User: Here are the two sequences.

Target, a RelE/ParE family toxin from Bilophila: MSADQYYKVNWLRLALRDMREIATYIAQDSPKAGKAVVERIWQEGQRLCSLADRGRPGRVPGTRELVLDGLPYFLAYRVKGRTVQILRVIHTSRQWPLQ

Starting nanobody: QVQLQESGGGLVQPGGSLRLSCAASGSISMFLTAGWYRQDPGKGRELVALIFSSGSAAYAGSVKGRFTISRDNAKNTVYLEMSSLKPEDTAVYYCNAFYMDKDFGFDFFWGQGTQVTVSS

In silico complex, binder last:
């Protein structure tokens, strides 16, 4: 990956909290699995630096959604200037948008 | 608590080589992203290189082909191999890293910096 990527990827505080909650839940059965899921979610989100349009138009106007293949999660994000802002990490079975 | 400590800086002649190290200590579960930045006096910090948890790397155009970033996850250490050094590479070099701690918390940390001086 080149340093001249077109977008900075910024994980907002709520998205980081979502990842912590997911990892903590999974780690109850397997700490190794908890670490692996965070690594996978992080890597997929970082790829948006060069593929910001990869997600589909989101259920919330102004956002996009990236379904994470092989995982029951999607990323809700938006593009603001040259920054991808990752807003949330959401289980695909959960009702979205939330209140 | 996580601390980052850089080492390996120094004085070197043009065309020479240096290896910088950034060792992390504290309650670390894993690196997510780590990088090297540099700063000239009176200017802001500029990105030199990034390494991701996957092992993929990205470089500033001015150092591509001359610098190599790498990591050793077992030692929680990130390296910058610098070759074909030029006077323009003179700067204080800082590492930073984005970590997951053992409680699945996430945070950025900066090192204290190490001076690299390229002078004949």
């Amino acid at each position: 990956m080149s340093a001249d990527q077109y977008y900075k990827v910024n994980w907002l505080r709520l998205a980081l909290r979502d990842m912590r909650e997911i990892a903590t839940y999974i780690a109850q059965d397997s700490p190794k699995a908890g670490k692996a899921v965070v690594e996978r979610i992080w890597q997929e989100g970082q790829r948006l630096c060069s593929l910001a349009d990869r997600g589909r138009p989101g259920r919330v106007p102004g956002t996009r959604e990236l379904v994470l293949d092989g995982l029951p999660y999607f990323l809700a994000y938006r593009v603001k200037g040259r920054t991808v802002q990752i807003l949330r990490v959401i289980h695909t079975s959960r009702q979205w948008p939330l209140q | 608590q996580v601390q980052l400590q850089e080492s390996g800086g120094g004085l070197v002649q043009p065309g020479g080589s240096l290896r910088l190290s950034c060792a992390a200590s504290g309650s670390i579960s894993m690196f997510l992203t780590a990088g090297w930045y540099r700063q000239d006096p009176g200017k802001g910090r500029e990105l030199v290189a990034l390494i991701f948890s996957s092992g993929s790397a990205a470089y500033a155009g001015s150092v591509k082909g001359r610098f190599t970033i790498s990591r050793d996850n077992a030692k929680n250490t990130v390296y910058l191999e610098m070759s074909s050094l030029k006077p323009e590479d003179t700067a204080v070099y800082y590492c930073n890293a984005f970590y997951m701690d053992k409680d699945f918390g996430f945070d950025f940390f900066w090192g204290q910096g190490t001076q690299v001086t390229v002078s004949s």

Where do they meet?

Advisor: On a mostly helical face of the toxin, spanning Leu16 to Ala27 and Gly34 to Cys49. Numbering is sequential along each chain. Changed residues belong to the nanobody, and the partners they touch belong to the target. All structures and binding effects here are computed and would need confirming by experiment.

User: What does proline in place of Gly105 do? That CDR3 glycine grazes Arg20.

Advisor: Predicted binding is weaker, with no reliable pose. Proline may restrict the loop's backbone too much. The starting design remains the incumbent, the best so far.

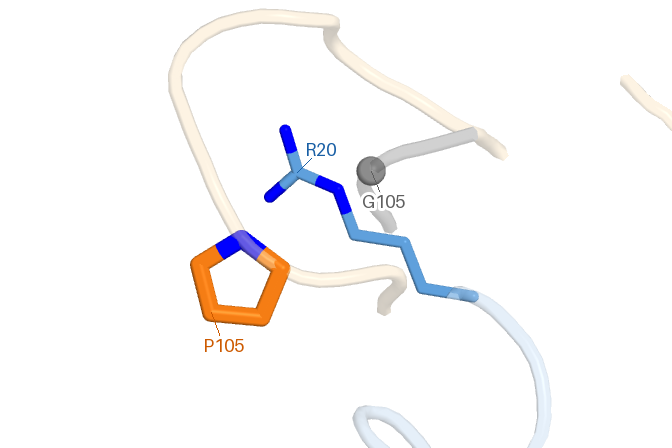
Proline in place of Gly105 near Arg20, with the old residue gray, the new one orange and target residues blue. Only one of the repeated predictions is pictured each time, with dashes for its possible hydrogen bonds; the text follows the consensus of the predictions, so the two can differ.

User: How about glycine in place of Leu32, phenylalanine in place of Tyr59 and glutamine in place of Phe104? Leu32 rests on Trp42, Tyr59 makes a backbone hydrogen bond with Ala3, and Phe104 covers Arg20, Ala23, Thr24 and Ala27.

Advisor: Together they give weaker predicted binding and an uncertain pose. Lost nonpolar packing is plausible, but no single change can be blamed.

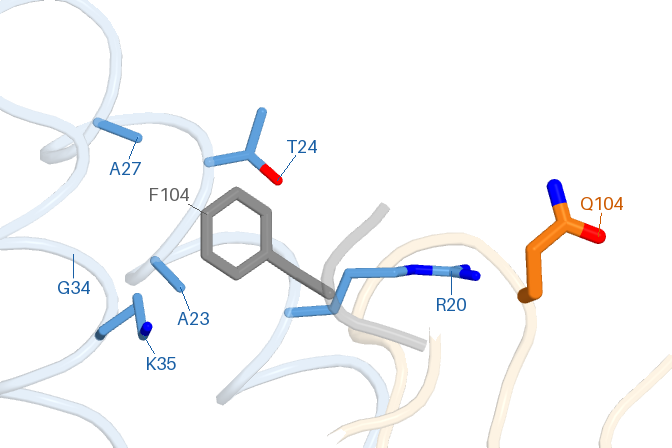
Glutamine in place of Phe104, overlaid on the earlier pose near Arg20, Ala23, Thr24 and Ala27.

User: And histidine in place of Ser53, which touches Glu39 and hydrogen-bonds to Gln43?

Advisor: Predicted binding is weaker, and no dependable pose emerges. A ring may be too bulky there.

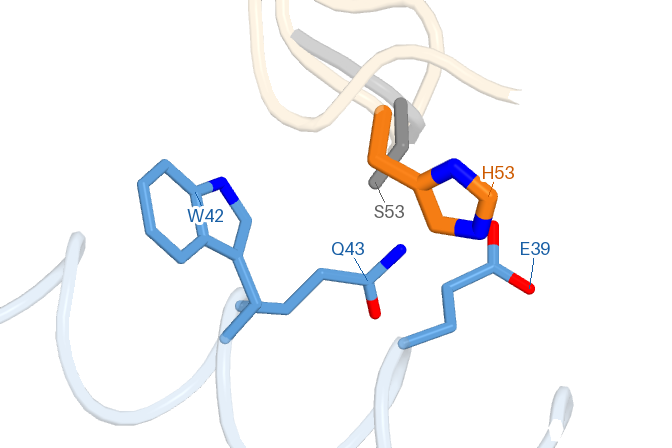
Histidine in place of Ser53, overlaid on the earlier pose beside Glu39, Trp42 and Gln43.

User: What about serine in place of Thr33, a CDR1 residue hydrogen-bonded to Trp42?

Advisor: Predicted binding is stronger, making this the incumbent. The bond survives and the pose shifts: the nanobody's Leu32 gains Glu39, Leu50 gains Gln46 and Phe52 gains Trp42, while Met30 and Phe98 lose contacts. Dropping the methyl group probably lets the nanobody settle differently.

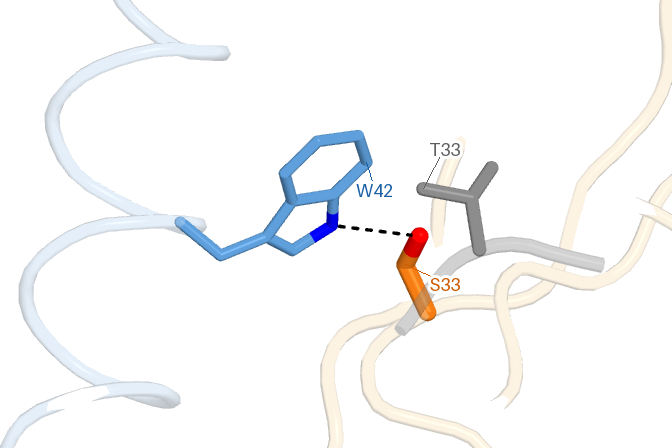
Serine in place of Thr33, beside Trp42.

User: Take asparagine in place of Phe98, glutamate in place of Asp103 and glycine in place of Phe104. Phe98 sits on Trp42, Asp103 brushes Arg20, and Phe104 now also reaches Gly34.

Advisor: This candidate's predicted binding is much weaker, without a trustworthy pose. Removing the broadly packed ring at 104 is a possible cause, though untested alone.

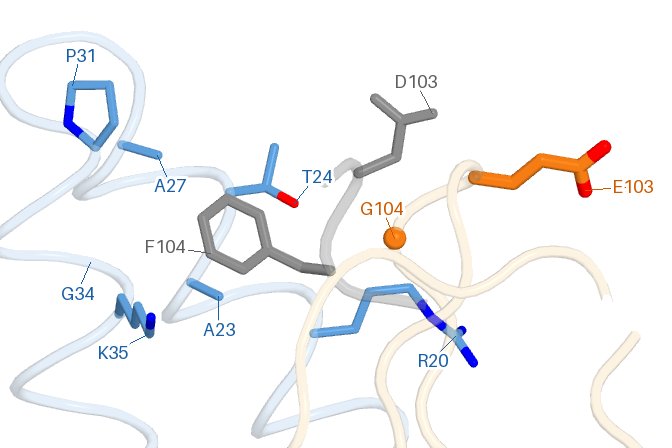
Glycine in place of Phe104 and glutamate in place of Asp103, near Arg20, Ala23, Thr24 and Ala27.

User: Does threonine in place of Ala57, which has no lasting contact, matter?

Advisor: Predicted binding is about the same, so the incumbent stays. A backbone-mediated hydrogen bond to Arg47 appears but seems to add little.

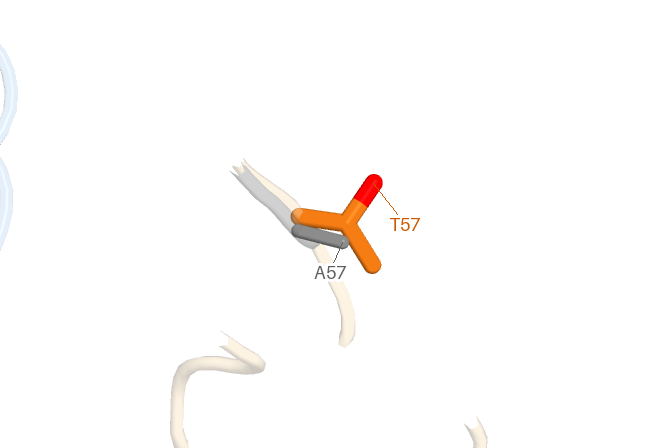
Threonine in place of Ala57, with no target residue close enough to draw.

User: And leucine in place of Ser33, the hydrogen-bond partner of Trp42?

Advisor: Predicted binding becomes far weaker, and the pose is unresolved. Leucine's side chain cannot hydrogen-bond and probably crowds the tryptophan.

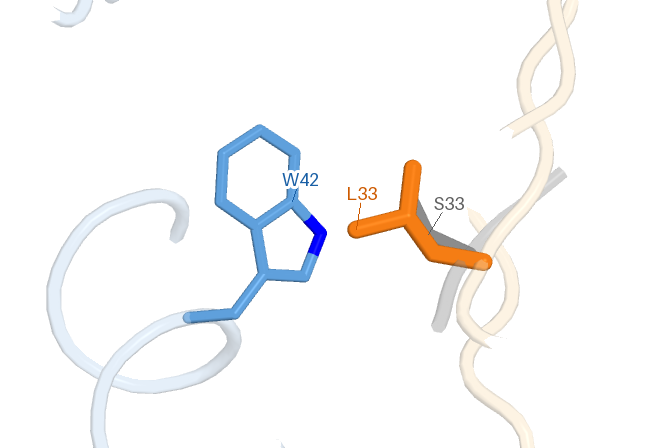
Leucine in place of Ser33, overlaid on the earlier pose beside Trp42.

User: What happens with histidine in place of Phe52, which lies against Trp42, Gln43 and Gln46?

Advisor: The result is weaker predicted binding. Histidine only skims Gln46, and the nanobody's Ser54 loses its bond to Gln43. The smaller, more polar ring apparently covers this patch poorly.

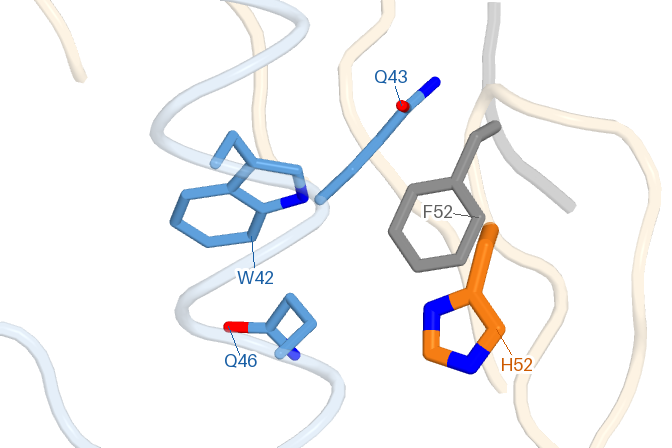
Histidine in place of Phe52, near Trp42, Gln43 and Gln46.

User: Consider glutamate in place of Ser33, alanine in place of Phe52 and glutamine in place of Ser54. The serines bond to Trp42 and Gln43 respectively, and Phe52 touches both, plus Gln46.

Advisor: Predicted binding is weaker. The pose moves, both hydrogen bonds vanish, and alanine makes no stable contact. Any of these losses could contribute.

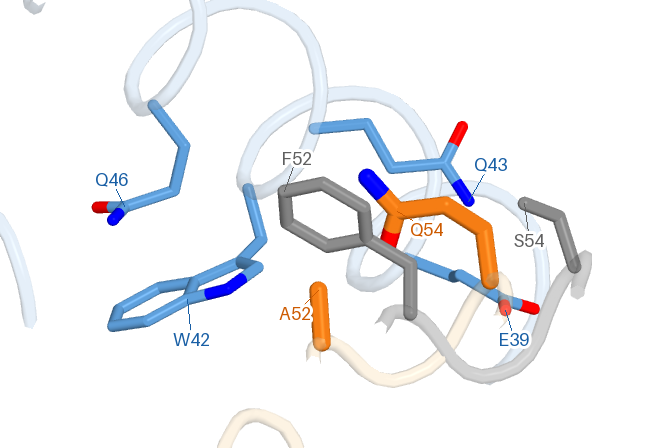
Alanine in place of Phe52 and glutamine in place of Ser54, near Trp42, Gln43 and Gln46.

User: What about asparagine in place of Phe98 alone, where the ring meets Trp42?

Advisor: With stronger predicted binding, it becomes the incumbent. Asparagine still touches Trp42, and the nanobody's Phe106 now does too, while Phe52 trades Trp42 for Arg47. The smaller residue may make room for Phe106. This also points to the changes at 103 and 104 as the earlier triple's problem.

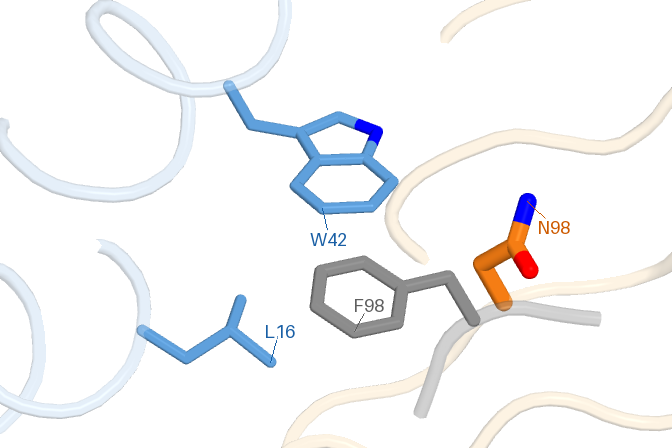
Asparagine in place of Phe98, near Leu16 and Trp42.

User: And tyrosine in place of Leu32, which nestles against Glu39 and Trp42?

Advisor: Predicted binding is far weaker, with no convincing pose. The longer, rigid side chain probably doesn't fit.

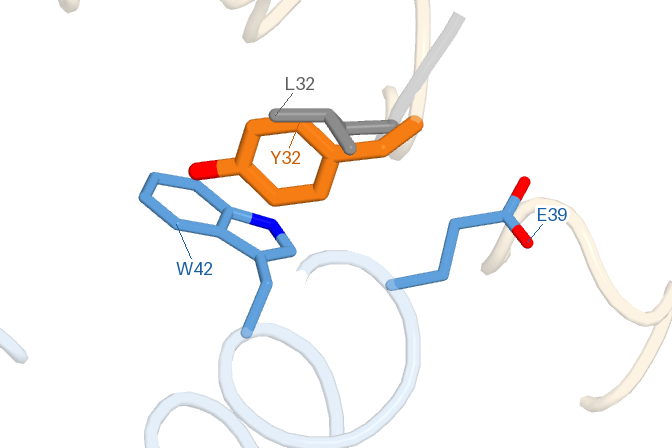
Tyrosine in place of Leu32, overlaid on the earlier pose beside Glu39 and Trp42.

User: How does serine in place of Gly105 fare? The glycine currently has no persistent contact.

Advisor: Predicted binding is stronger, and this candidate takes over as incumbent. Serine hydrogen-bonds to Arg20, likely adding a polar contact without proline's backbone constraint.

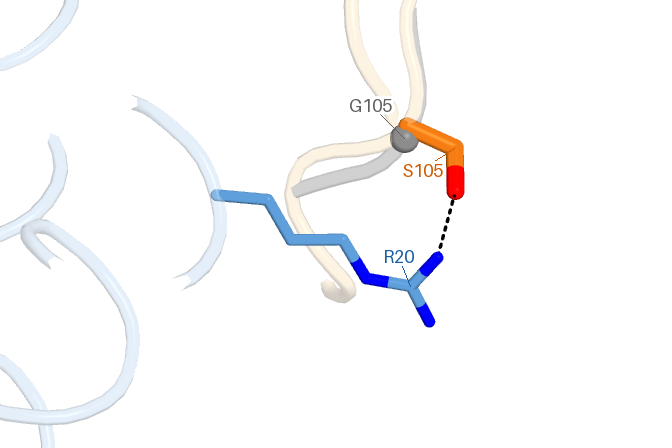
Serine in place of Gly105, beside Arg20.

User: What about tryptophan in place of Phe106, which contacts Leu16, Met19, Val38 and Trp42?

Advisor: Much weaker binding is predicted, and the pose is unreliable. This hydrophobic pocket may be too small for a double ring.

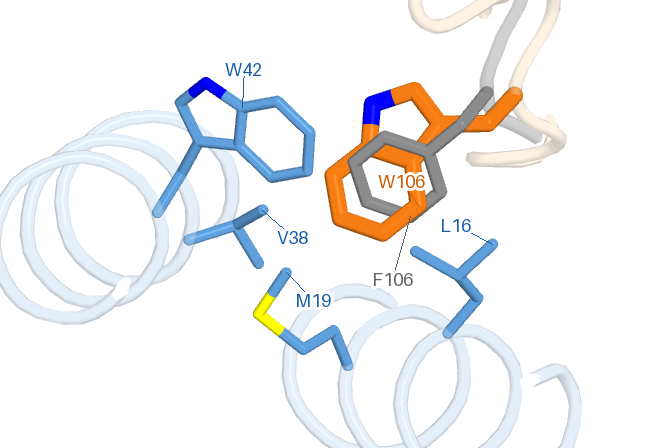
Tryptophan in place of Phe106, among Leu16, Met19, Val38 and Trp42.

User: Take threonine in place of Ser33, proline in place of Leu50 and alanine in place of Asn98. Ser33 bonds to Trp42, Asn98 leans on it, and Leu50 grazes Gln46 and Cys49.

Advisor: Predicted binding is far weaker. Both Trp42 contacts persist, but proline has no regular partner, and the nanobody's Phe52 and Ser56 lose their hold on Arg47. Proline may distort its strand, though threonine was already less favored than serine.

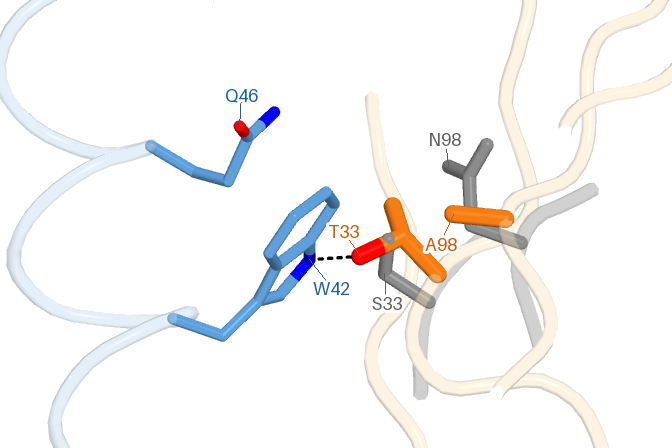
Threonine in place of Ser33 and alanine in place of Asn98, near Trp42 and Gln46.

User: And asparagine in place of Ser56, leucine in place of Ala58 and leucine in place of Met100? Ser56 bonds to Gln43 and Arg47, Ala58 brushes Arg47, and Met100 touches Val38.

Advisor: The trio yields stronger predicted binding and becomes the incumbent. Leu58 lies against Gln46 and Arg47, Leu100 keeps Val38, and Phe52 swaps Arg47 back for Trp42. Added packing may outweigh the hydrogen bonds lost at 56, but the credit cannot be divided.

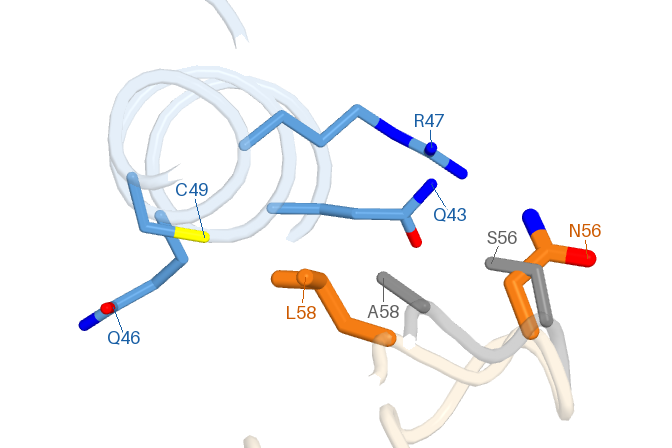
Leucine in place of Ala58 and asparagine in place of Ser56, near Gln43, Gln46 and Arg47.

User: What does isoleucine in place of Phe106 do in that pocket of Leu16, Met19, Val38 and Trp42?

Advisor: Predicted binding is essentially unchanged, and the incumbent holds. Isoleucine keeps only Trp42. New contacts, from the nanobody's Met30 to Glu39 and Phe104 to Lys35, may compensate.

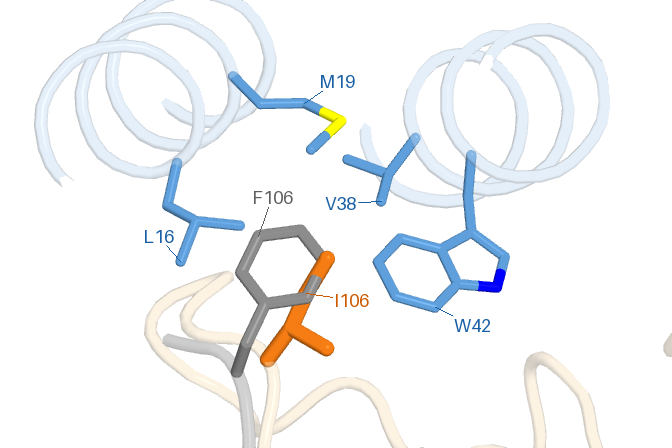
Isoleucine in place of Phe106, among Leu16, Met19, Val38 and Trp42.

User: How about asparagine in place of Ser54, which hydrogen-bonds to Gln43?

Advisor: Predicted binding stays level, so serine remains. Asparagine makes a bond to Gln43 too, which probably explains the tie.

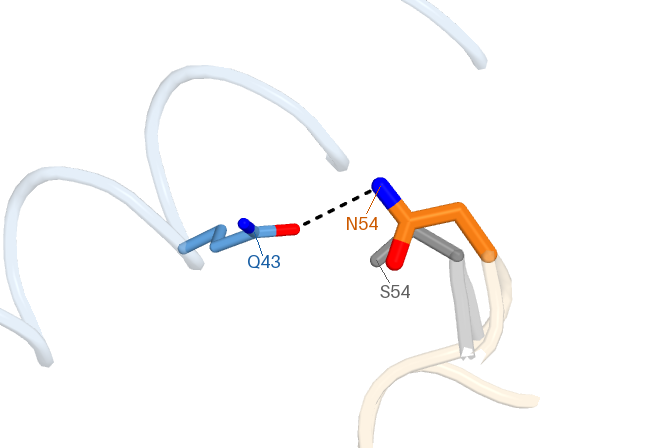
Asparagine in place of Ser54, beside Gln43.

User: And asparagine in place of Ser33, with its bond to Trp42?

Advisor: Here predicted binding is much weaker. Asparagine merely brushes Trp42 and Gln46, and the nanobody's Gly61 loses its backbone bond to Tyr6. Polarity alone seems insufficient; size and geometry likely matter.

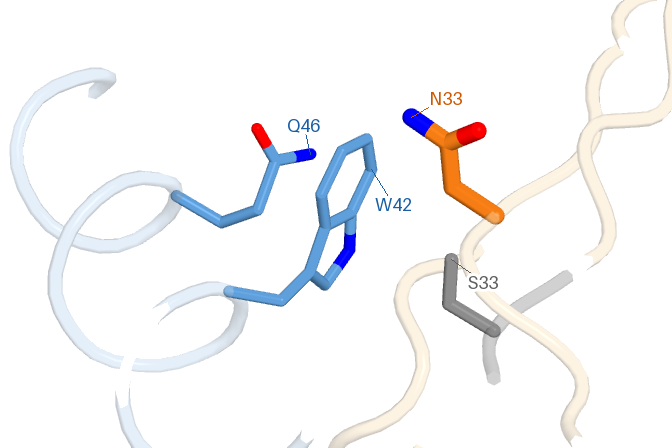
Asparagine in place of Ser33, near Trp42 and Gln46.

User: Consider glycine in place of Leu32, aspartate in place of Asn56 and leucine in place of Phe104. Leu32 meets Glu39 and Trp42, Asn56 skims Gln43 and Arg47, and Phe104 covers Arg20, Ala23, Thr24, Ala27 and Gly34.

Advisor: Predicted binding is far weaker, with no settled pose. Shrinking the two well-packed residues is a likely reason, though the effects are inseparable.

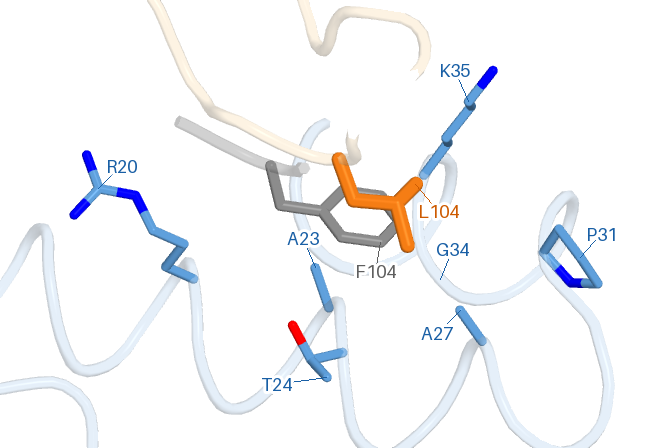
Leucine in place of Phe104, near Arg20, Ala23, Thr24, Ala27 and Gly34.

User: Which design is best overall?

Advisor: The incumbent, carrying Ser33, Asn56, Leu58, Asn98, Leu100 and Ser105. Its predicted binding is far stronger than the starting design's, and its interface is modelled with confidence.

Final sequence: QVQLQESGGGLVQPGGSLRLSCAASGSISMFLSAGWYRQDPGKGRELVALIFSSGNALYAGSVKGRFTISRDNAKNTVYLEMSSLKPEDTAVYYCNANYLDKDFSFDFFWGQGTQVTVSS

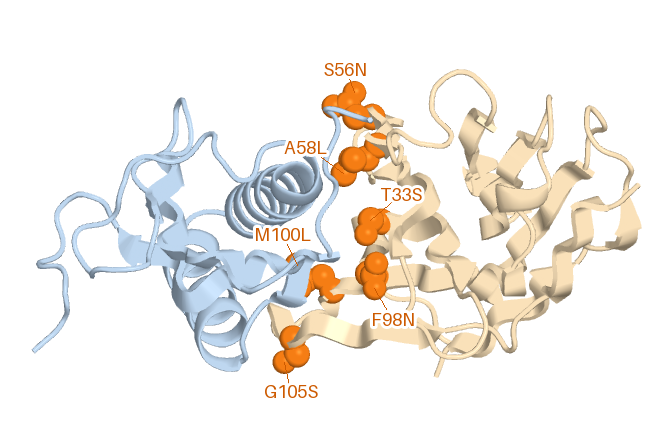
The final complex, with the target pale blue, the nanobody pale orange and side chains that differ from the start as orange spheres.

User: What does this target want from a binder?

Advisor: The predictions favor a close fit around the target's Trp42. On the nanobody, that means serine's small hydroxyl side chain at 33, leucine at 32, phenylalanine at 52, asparagine over phenylalanine at 98, and phenylalanine or isoleucine at 106.

Further out, they favor a hydrogen-bonding residue at 54 for the target's Gln43, and serine at 105 near its Arg20, although the final model shows Arg20 bonding through a backbone contact with the nanobody's Asp103. Phenylalanine at 104 and leucines at 58 and 100 supply packing, but their support comes only from combined changes.

They disfavor larger residues at 33, tyrosine at 32, histidine at 52 or 53, proline at 105 and tryptophan at 106.